Our target is a PqqD family protein from Clostridium, and the sequence here may be just one domain of it. The binder is a minibinder, a single small chain of 92 residues. Nothing here has been tested at the bench: the structures are modelled, and every statement about binding is a model's prediction.

Target sequence: MNLCVNESIIWYQNDDEIIITGIDDEKLFKLNPISSEIFTLIIADDNYDTIIDKLCLKYGKNNKDIIINDVNEFIDDMKLLKVFKE
Starting design: NRSFEEEVRLRRGKNIVEYNFFEKLPEGQKEFPREVLRALKEAHKRYGRNFVLPEEELDRYERLAREKLKDDPEIMEDFLDFLEILRRANRR

In silico complex, binder last:
């Protein structure tokens, strides 16, 4: 499953955080460092399983359930905000 | 190395932080921030994802923010922070 960013979306890297706009002329928001890391992996065309594996390698496989939950929640939020397609 | 749980727990309520200057401003004062976001969308559409606003436009928006948002210092400072992020993107 490939997640795609909507074509209107604009983002800027500011250190370890990402600023996102382009949804409409009233929305501007910031991703924290963990969310920014997830976003960066997604836009690099890593598939879901690879993203989970990379985060487990970095943060410990004992955190796998927390990582999965946080990634899923982030993806749902991005779709709700129309940053991701679908 | 911090644990993933500590990072997420400390920031869970702020994973996605919406700048709130549109919600706190009276409707008549929202047009200036809208103008800035529209300008970014137009620059992106015309020049691609890597373009930002020219420095002279950022200078103009900074002056306007200090005049138009002066009655709401917290909102003004949030907006000035956003403009500084755009300046950094220009400079790489």
């Amino acid at each position: 499953m490939n997640l795609c960013v909507n074509e209107s979306i604009i983002w800027y890297q500011n250190d370890d955080e990402i600023i996102i706009t382009g949804i409409d002329d009233e929305k501007l928001f910031k991703l924290n460092p963990i969310s920014s890391e997830i976003f960066t992996l997604i836009i690099a065309d890593d598939n879901y399983d690879t993203i989970i594996d990379k985060l487990c390698l970095k943060y410990g496989k004992n955190n796998k359930d927390i990582i999965i939950n946080d990634v899923n929640e982030f993806i749902d939020d991005m779709k709700l905000l129309k940053v991701f397609k679908e | 190395n911090r644990s993933f749980e500590e990072e997420v727990r400390l920031r869970r309520g702020k994973n996605i932080v919406e700048y709130n200057f549109f919600e706190k401003l009276p409707e008549g004062q929202k047009e200036f921030p809208r103008e800035v976001l529209r300008a970014l969308k137009e620059a992106h559409k015309r020049y691609g994802r890597n373009f930002v606003l020219p420095e002279e436009e950022l200078d103009r928006y900074e002056r306007l923010a200090r005049e138009k948002l002066k009655d709401d210092p917290e909102i003004m400072e949030d907006f000035l922070d956003f403009l500084e992020i755009l300046r950094r993107a220009n400079r790489r």

How does the starting design sit? Its first helix lies against the target's helices, with the binder's F4 on the target's I34, Y59, I66, I67 and D70. Next, a loop and short strand, residues 15 to 19, run beside the target's strand at F29 to L31, paired backbone to backbone. There the binder's I16 reaches the target's F29, L31, D77, M78 and L81. The second helix sets R34 and R38 against the target's acidic E26 and D25, and L40 on its Y12. The last helix lays F82 on the target's I19 and L28, while L86 and A89 rest on Y12. So the site is mixed: greasy patches, an acidic corner and an open strand edge.

Each new design is compared with the best so far, which we call the baseline.

## Positions 49 and 88

Take R to K at position 49 with R to Y at position 88. In the baseline, R49's side chain hydrogen-bonds to the backbone of the target's I9 and lies on W11, while R88 hydrogen-bonds to N14. Would you keep this pair or drop it?

Either way; predicted binding doesn't shift, and the baseline stays. K49 only grazes I9, and Y88 only grazes Q13. Lysine keeps the positive charge at 49, which may be part of why the change is tolerated.

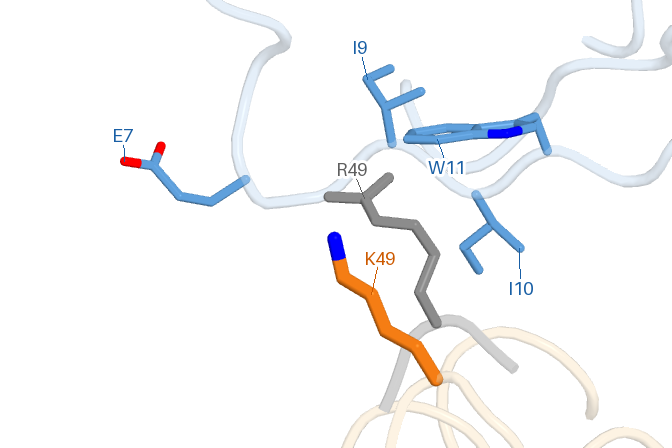
R to K at position 49, with the old side chain in gray, the new one in orange and the target's E7, I9, I10 and W11 in blue. Dashes in these pictures mark polar contacts in a single prediction; the text goes by what most predictions agree on, which may be fewer bonds.

## Position 8

Now V to I at position 8, on the first helix. V8 does little more than brush the target's D70. Is predicted binding worse or better with this replacement?

Neither; it is computed to be unchanged, so V8 stays. I8 does reach the target's I34 and I66, plausibly because isoleucine is a little larger than valine. The contacts don't say why this extra touch earns nothing.

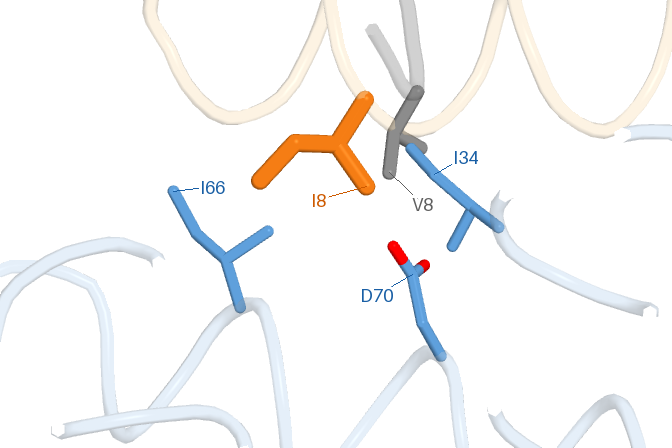
V to I at position 8, near the target's I34, I66 and D70.

## Positions 44 and 51

Here H becomes N at position 44 and F becomes I at position 51. H44 rests on the target's I10, and F51 hardly meets Y12. I hope you don't mind my asking, but does this pair reduce how well the binder is expected to hold on?

No, the predicted hold is unaffected, and neither replacement is carried forward. N44 still rests on I10, and I51 gains a hydrogen bond from its own backbone to the target's Y12. Nearby, R49 and N50 pick up hydrogen bonds to the target's backbone at E7 and W11. Why these additions bring no gain, the contacts leave open.

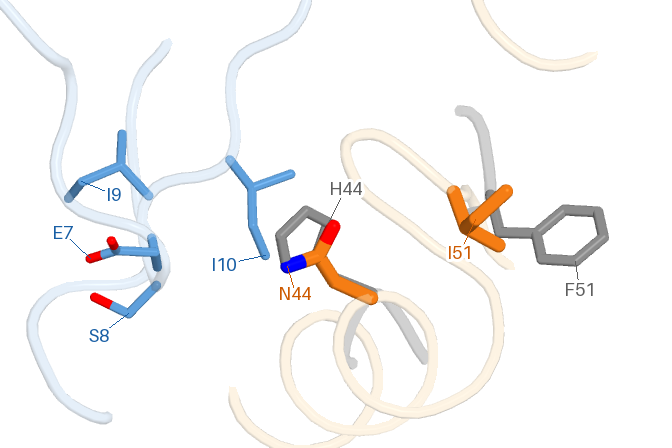
H to N at position 44 and F to I at position 51, near the target's E7, S8, I9 and I10.

## Positions 52 and 86

Two residues that lie on the target's Y12 change together: V to L at position 52 and L to E at position 86. Is this design worth pursuing for binding?

No, it is predicted to bind far worse, and the baseline stands. The model can no longer place the binder with any certainty, so there are no new contacts to read. One likely factor is glutamate's negative charge, set where a greasy leucine had met an aromatic ring. But the two changes came together, so the blame can't be assigned.

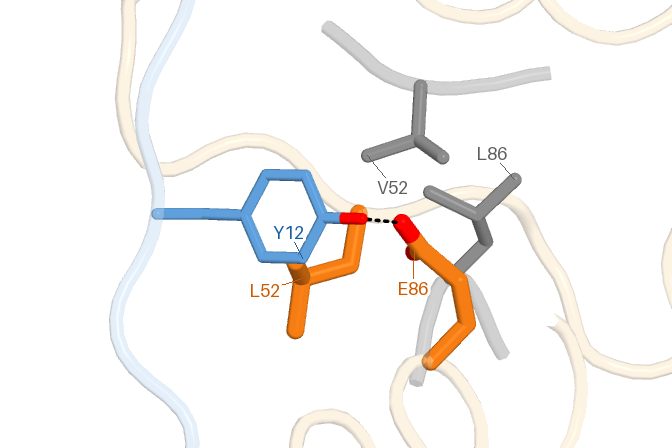
L to E at position 86 and V to L at position 52, near the target's Y12.

## Positions 12 and 89

Next, R to G at position 12 and A to I at position 89. R12 has no lasting contact with the target, while A89 sits on Y12. Is it true that this pair would leave binding unaffected?

No, binding is predicted to rise, and both replacements join the baseline. I89 stays on Y12, and L86 lets go of it. In the loop, K14's backbone now hydrogen-bonds to the target's N32, and N15 reaches S35 and F74. Isoleucine offers more greasy surface than alanine, which may help, but the pair was never split, so neither earns the credit alone.

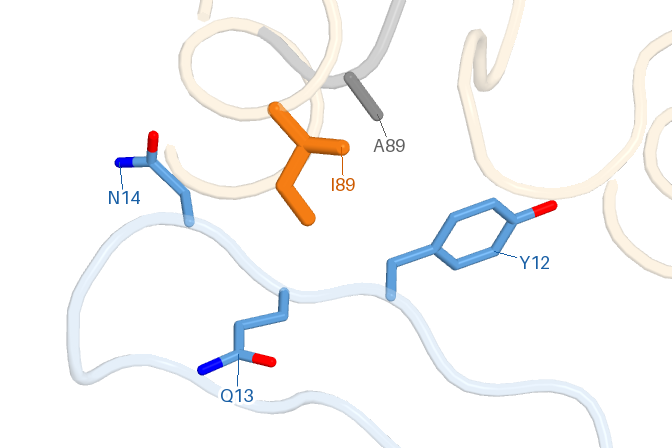
A to I at position 89, near the target's Y12, Q13 and N14.

## Positions 44 and 82

Try H to L at position 44 with F to D at position 82. H44 rests on the target's I10, and F82 fills the space over I19 and L28. Would you keep this pair or drop it?

Drop it; predicted binding suffers badly. The model finds no placement it trusts. Aspartate is small and charged, a poor stand-in for phenylalanine against an isoleucine and a leucine, so position 82 is a reasonable suspect. Still, leucine at 44 arrived at the same time and isn't cleared.

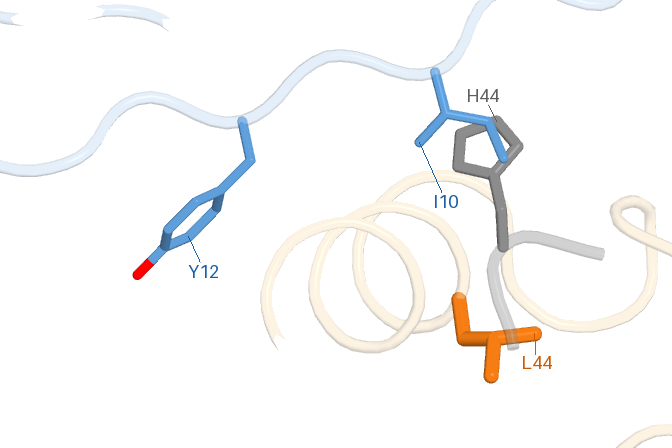
H to L at position 44, near the target's I10 and Y12.

## Position 37

A single replacement now: L to V at position 37, on the second helix. L37 touches the target's D25, E26 and L28. Is predicted binding worse or better?

Better, and V37 joins the baseline. V37 keeps D25 and L28 but gives up E26. The binder's I16 gains a backbone pairing with N32, a backbone hydrogen bond to S35 and packing on F74. There are losses too, including a salt bridge from R11 to the target's D70. Perhaps the smaller side chain lets the binder settle more comfortably.

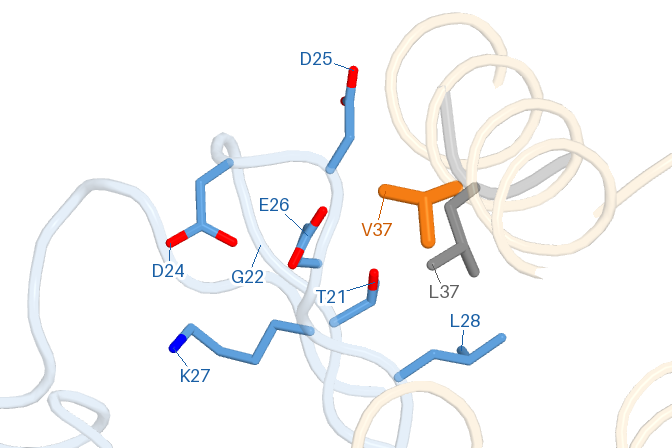
L to V at position 37, near the target's T21, G22, D24, D25, E26, K27 and L28.

## Positions 19 and 34

Here Y becomes F at position 19 and R becomes K at position 34. Y19 packs on the target's K30 and pairs with it through the backbone; R34 forms a salt bridge with E26. I hope you don't mind my asking, but does this pair weaken the expected hold?

Yes, the predicted hold is greatly reduced, so Y19 and R34 remain. Yet F19 touches more of the target, namely I19, L28, F29 and K30, and K34 keeps the salt bridge. The strand pairing does move, with F19 now bonded to L28 and I16 no longer bonded to N32. Beyond that, the contacts don't account for so large a drop.

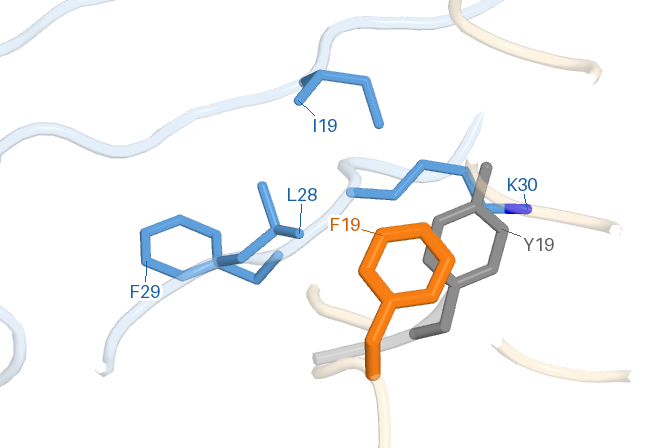
Y to F at position 19, near the target's I19, L28, F29 and K30.

## Positions 4 and 40

Consider F to W at position 4 and L to Y at position 40. In the current baseline F4 has no steady contact, while L40 packs on the target's Y12 and hydrogen-bonds to it through its own backbone. Is this design worth pursuing for binding?

No, it is predicted to bind far worse. The model again loses confidence in where the binder sits. Tyrosine puts a polar hydroxyl where leucine had only hydrocarbon, which may matter on this patch, but the tryptophan could equally be at fault.

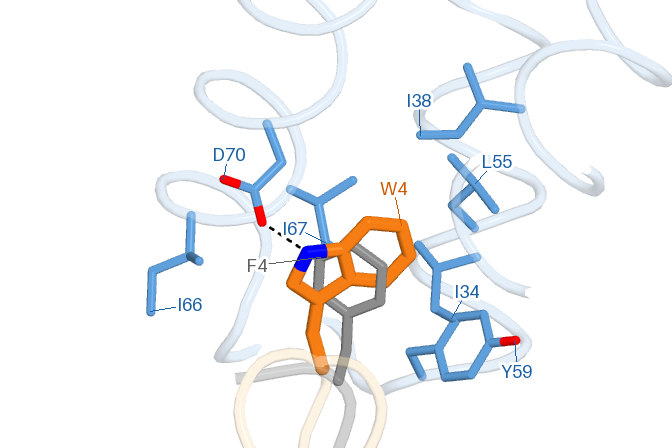
F to W at position 4, near the target's I34, I38, L55, Y59, I66, I67 and D70.

## Positions 4 and 41

Position 4 again, now F to Q, together with K to V at position 41. F4 still touches nothing steadily. K41 packs on the target's I10 and I23 and forms a salt bridge with D25. Is it true that this pair would leave binding unaffected?

No, binding is predicted to rise, and both replacements join the baseline. Q4 has no steady contact either. V41 keeps I10 and I23 but gives up the salt bridge, while the binder's L10 settles on I34, Y59 and I67. Valine, being greasy, may suit two isoleucines better than a charged lysine does, though the pair can't be separated.

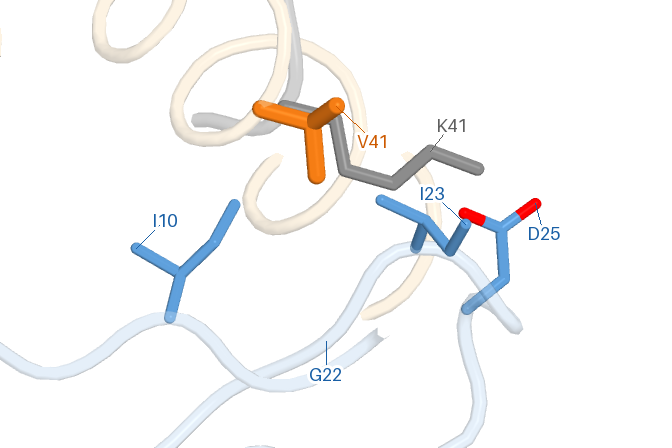
K to V at position 41, near the target's I10, G22, I23 and D25.

## Positions 41 and 82

What if V41 becomes L, and F82 becomes Y? V41 lies on the target's I10 and I23, F82 on I19 and L28. Would you keep this pair or drop it?

Drop it; predicted binding suffers heavily, and no trustworthy placement emerges. Leucine is bulkier than valine, and tyrosine adds a polar group to a greasy spot. Either could be the trouble, and this design can't tell us which.

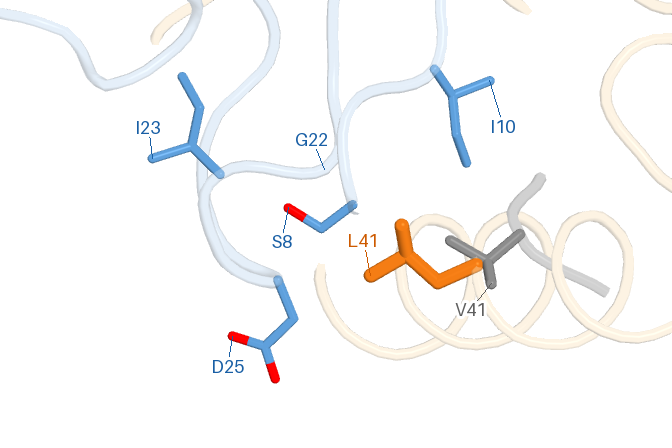
V to L at position 41, near the target's S8, I10, G22, I23 and D25.

## Positions 37 and 38

Now V to I at position 37 and R to N at position 38. V37 touches the target's D25 and L28; R38 forms a salt bridge with D25. Is predicted binding worse or better?

Worse, and by a wide margin, so the baseline holds. I37 keeps both its contacts, but N38 merely brushes D25, and L10 loses I34. Asparagine has no charge to offer an aspartate, so the lost salt bridge is a likely contributor, though the larger side chain at 37 may share in it.

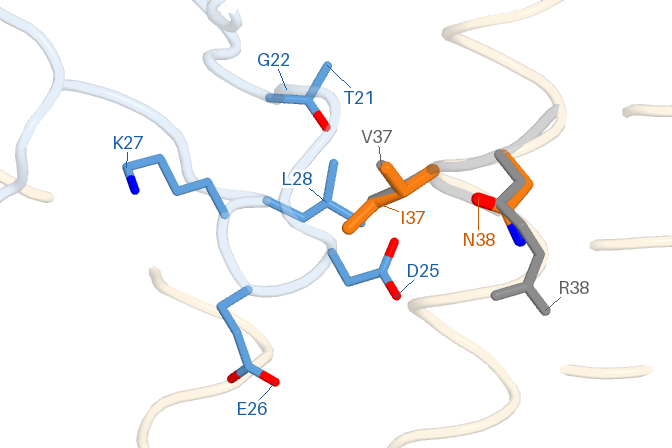
V to I at position 37 and R to N at position 38, near the target's T21, G22, D25, E26, K27 and L28.

## Positions 6 and 49

Here E becomes D at position 6 and R becomes V at position 49. E6 has no steady contact. R49's side chain hydrogen-bonds to the backbone of the target's W11 and packs on that residue. I hope you don't mind my asking, but does this pair loosen the expected hold?

Yes, the predicted hold is much reduced, and R49 stays. D6 still touches nothing steadily, and neither does V49. Close by, L40 loses its backbone hydrogen bond to Y12. Valine's side chain can't form a hydrogen bond, which probably explains part of the loss.

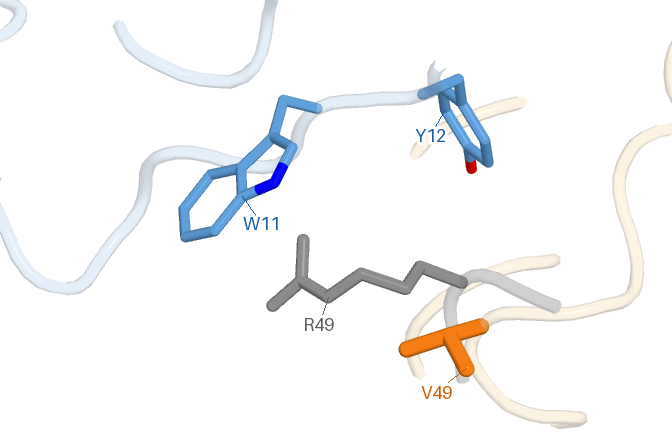
R to V at position 49, near the target's W11 and Y12.

## Positions 10 and 19

Next, L to F at position 10 with Y to F at position 19. L10 packs on the target's I34, Y59 and I67, and Y19 both packs on K30 and pairs with its backbone. Is this design worth pursuing for binding?

No, it is predicted to bind far worse. Yet F10 keeps all three neighbors and adds I38, L55 and D70, and F19 keeps everything Y19 had. The contacts don't explain the fall. They do remind us that a longer list of contacts isn't the same as a better predicted binder.

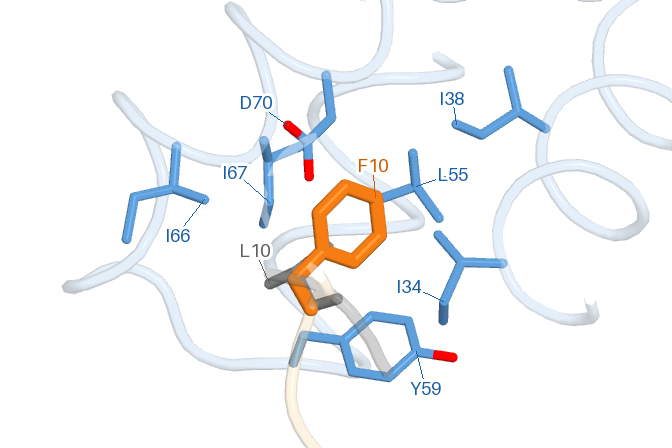
L to F at position 10, near the target's I34, I38, L55, Y59, I66, I67 and D70.

## Positions 13 and 22

Take G to A at position 13 and F to H at position 22. G13 has no steady contact, while F22 covers the target's E26, K27 and L28. Is it true that this pair would leave binding unaffected?

No, binding is predicted to drop sharply. A13 now touches F74, but H22 keeps only E26, adding a hydrogen bond there, and Y19 loses its backbone pairing with K30. Histidine is more polar than phenylalanine and may cover this patch less well, though the alanine remains a possible cause.

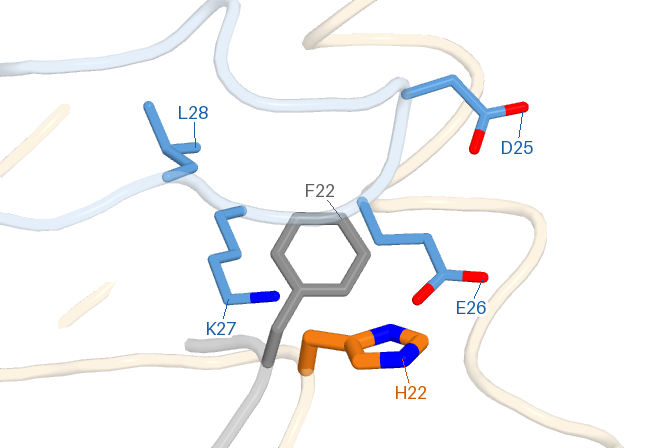
F to H at position 22, near the target's D25, E26, K27 and L28.

## Position 40

L to Q at position 40, on its own. L40 packs on the target's Y12 and hydrogen-bonds to it through its backbone. Would you keep this replacement or drop it?

Drop it; predicted binding suffers severely, and here only one residue is responsible. Q40 makes a hydrogen bond to Y12 but no longer packs on it. The whole binder shifts: L10 loses I34 and I67, and I16 loses its backbone pairing with N32. A polar side chain is probably a poor trade for a greasy one at this spot.

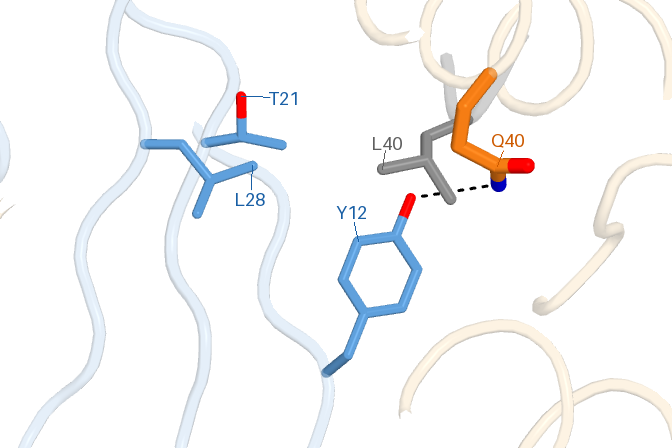
L to Q at position 40, near the target's Y12, T21 and L28.

## Positions 17 and 81

Now V to A at position 17 and D to I at position 81. V17 packs on the target's F29, and D81 barely meets K30. Is predicted binding worse or better?

Worse, by a large step. A17 still touches F29 and I81 makes no steady contact, but L10 loses I34, and I16 loses F74 and M78. Alanine fills less space than valine, so looser packing along the strand is a fair guess, with the change at 81 not ruled out.

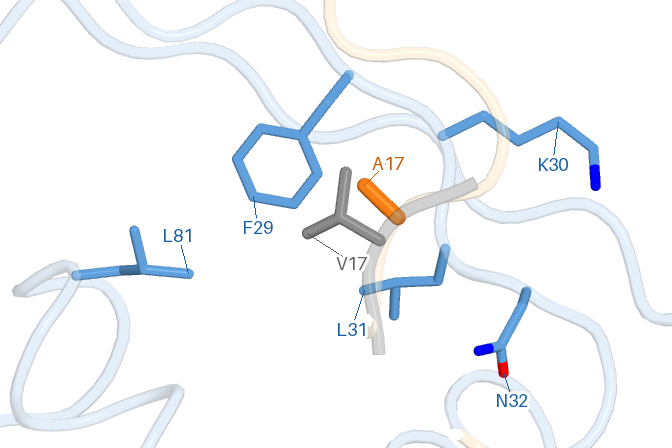
V to A at position 17, near the target's F29, K30, L31, N32 and L81.

## Position 37 again

Finally, V back to L at position 37, alone. V37 touches the target's D25 and L28. I hope you don't mind my asking, but does this reduce the expected hold?

Yes, the predicted hold is greatly reduced, so V37 stays. L37 touches E26 and L28 instead. I16 loses its backbone pairing with N32 and its packing on F74, even as E18 gains a salt bridge with K27. The larger leucine may push the binder out of its preferred seat.

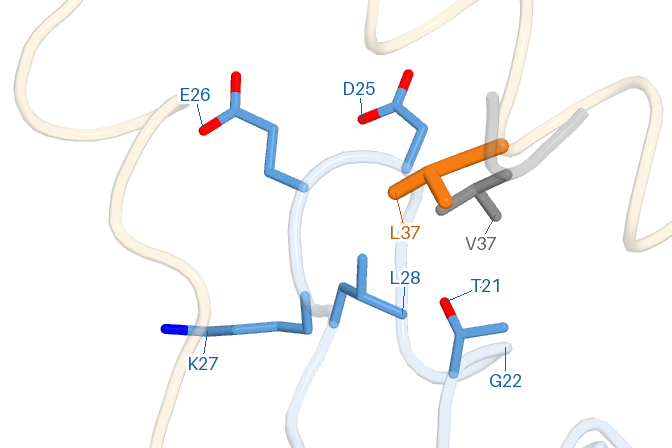
V to L at position 37, near the target's T21, G22, D25, E26, K27 and L28.

## Where the baseline ends up

The best design carries five replacements: F to Q at 4, R to G at 12, L to V at 37, K to V at 41 and A to I at 89. It is predicted to bind far better than the starting design, and the model is confident of how it sits.

Best design: NRSQEEEVRLRGGKNIVEYNFFEKLPEGQKEFPREVVRALVEAHKRYGRNFVLPEEELDRYERLAREKLKDDPEIMEDFLDFLEILRRINRR

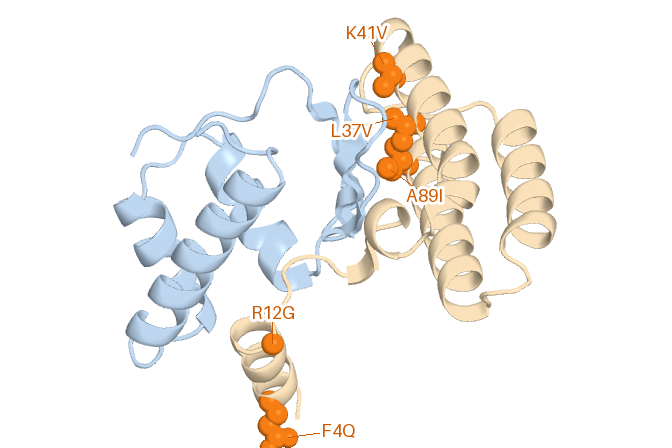
The whole complex, with the target in pale blue, the binder in pale orange and the side chains that differ from the start as orange spheres.

## What does this target want from a binder?

The predictions favor a greasy second helix that fits closely. Position 37 is the clearest case: valine beats leucine whichever way the swap is made, and isoleucine fared badly alongside a change at 38. Position 40 wants leucine against the target's Y12, since glutamine alone is costly. Valine at 41 looks suited to I10 and I23, though it was only ever tested in company.

Around these, keep R38 facing D25 and R34 facing E26. At 49, keep a positive charge: lysine passed, while valine came with a large loss. Keep phenylalanine at 82 over I19 and L28, and at 22 over E26 to L28; the polar substitutes all sat in designs that fell, never alone. Leave V17, Y19 and L10 as they are, with the same caution. Let the backbone of residues 15 to 21 pair with the target's strand from L28 to N32.

What should you avoid? Polar or charged groups on the greasy patches, extra bulk on the second helix, and the belief that more contacts must mean tighter predicted binding.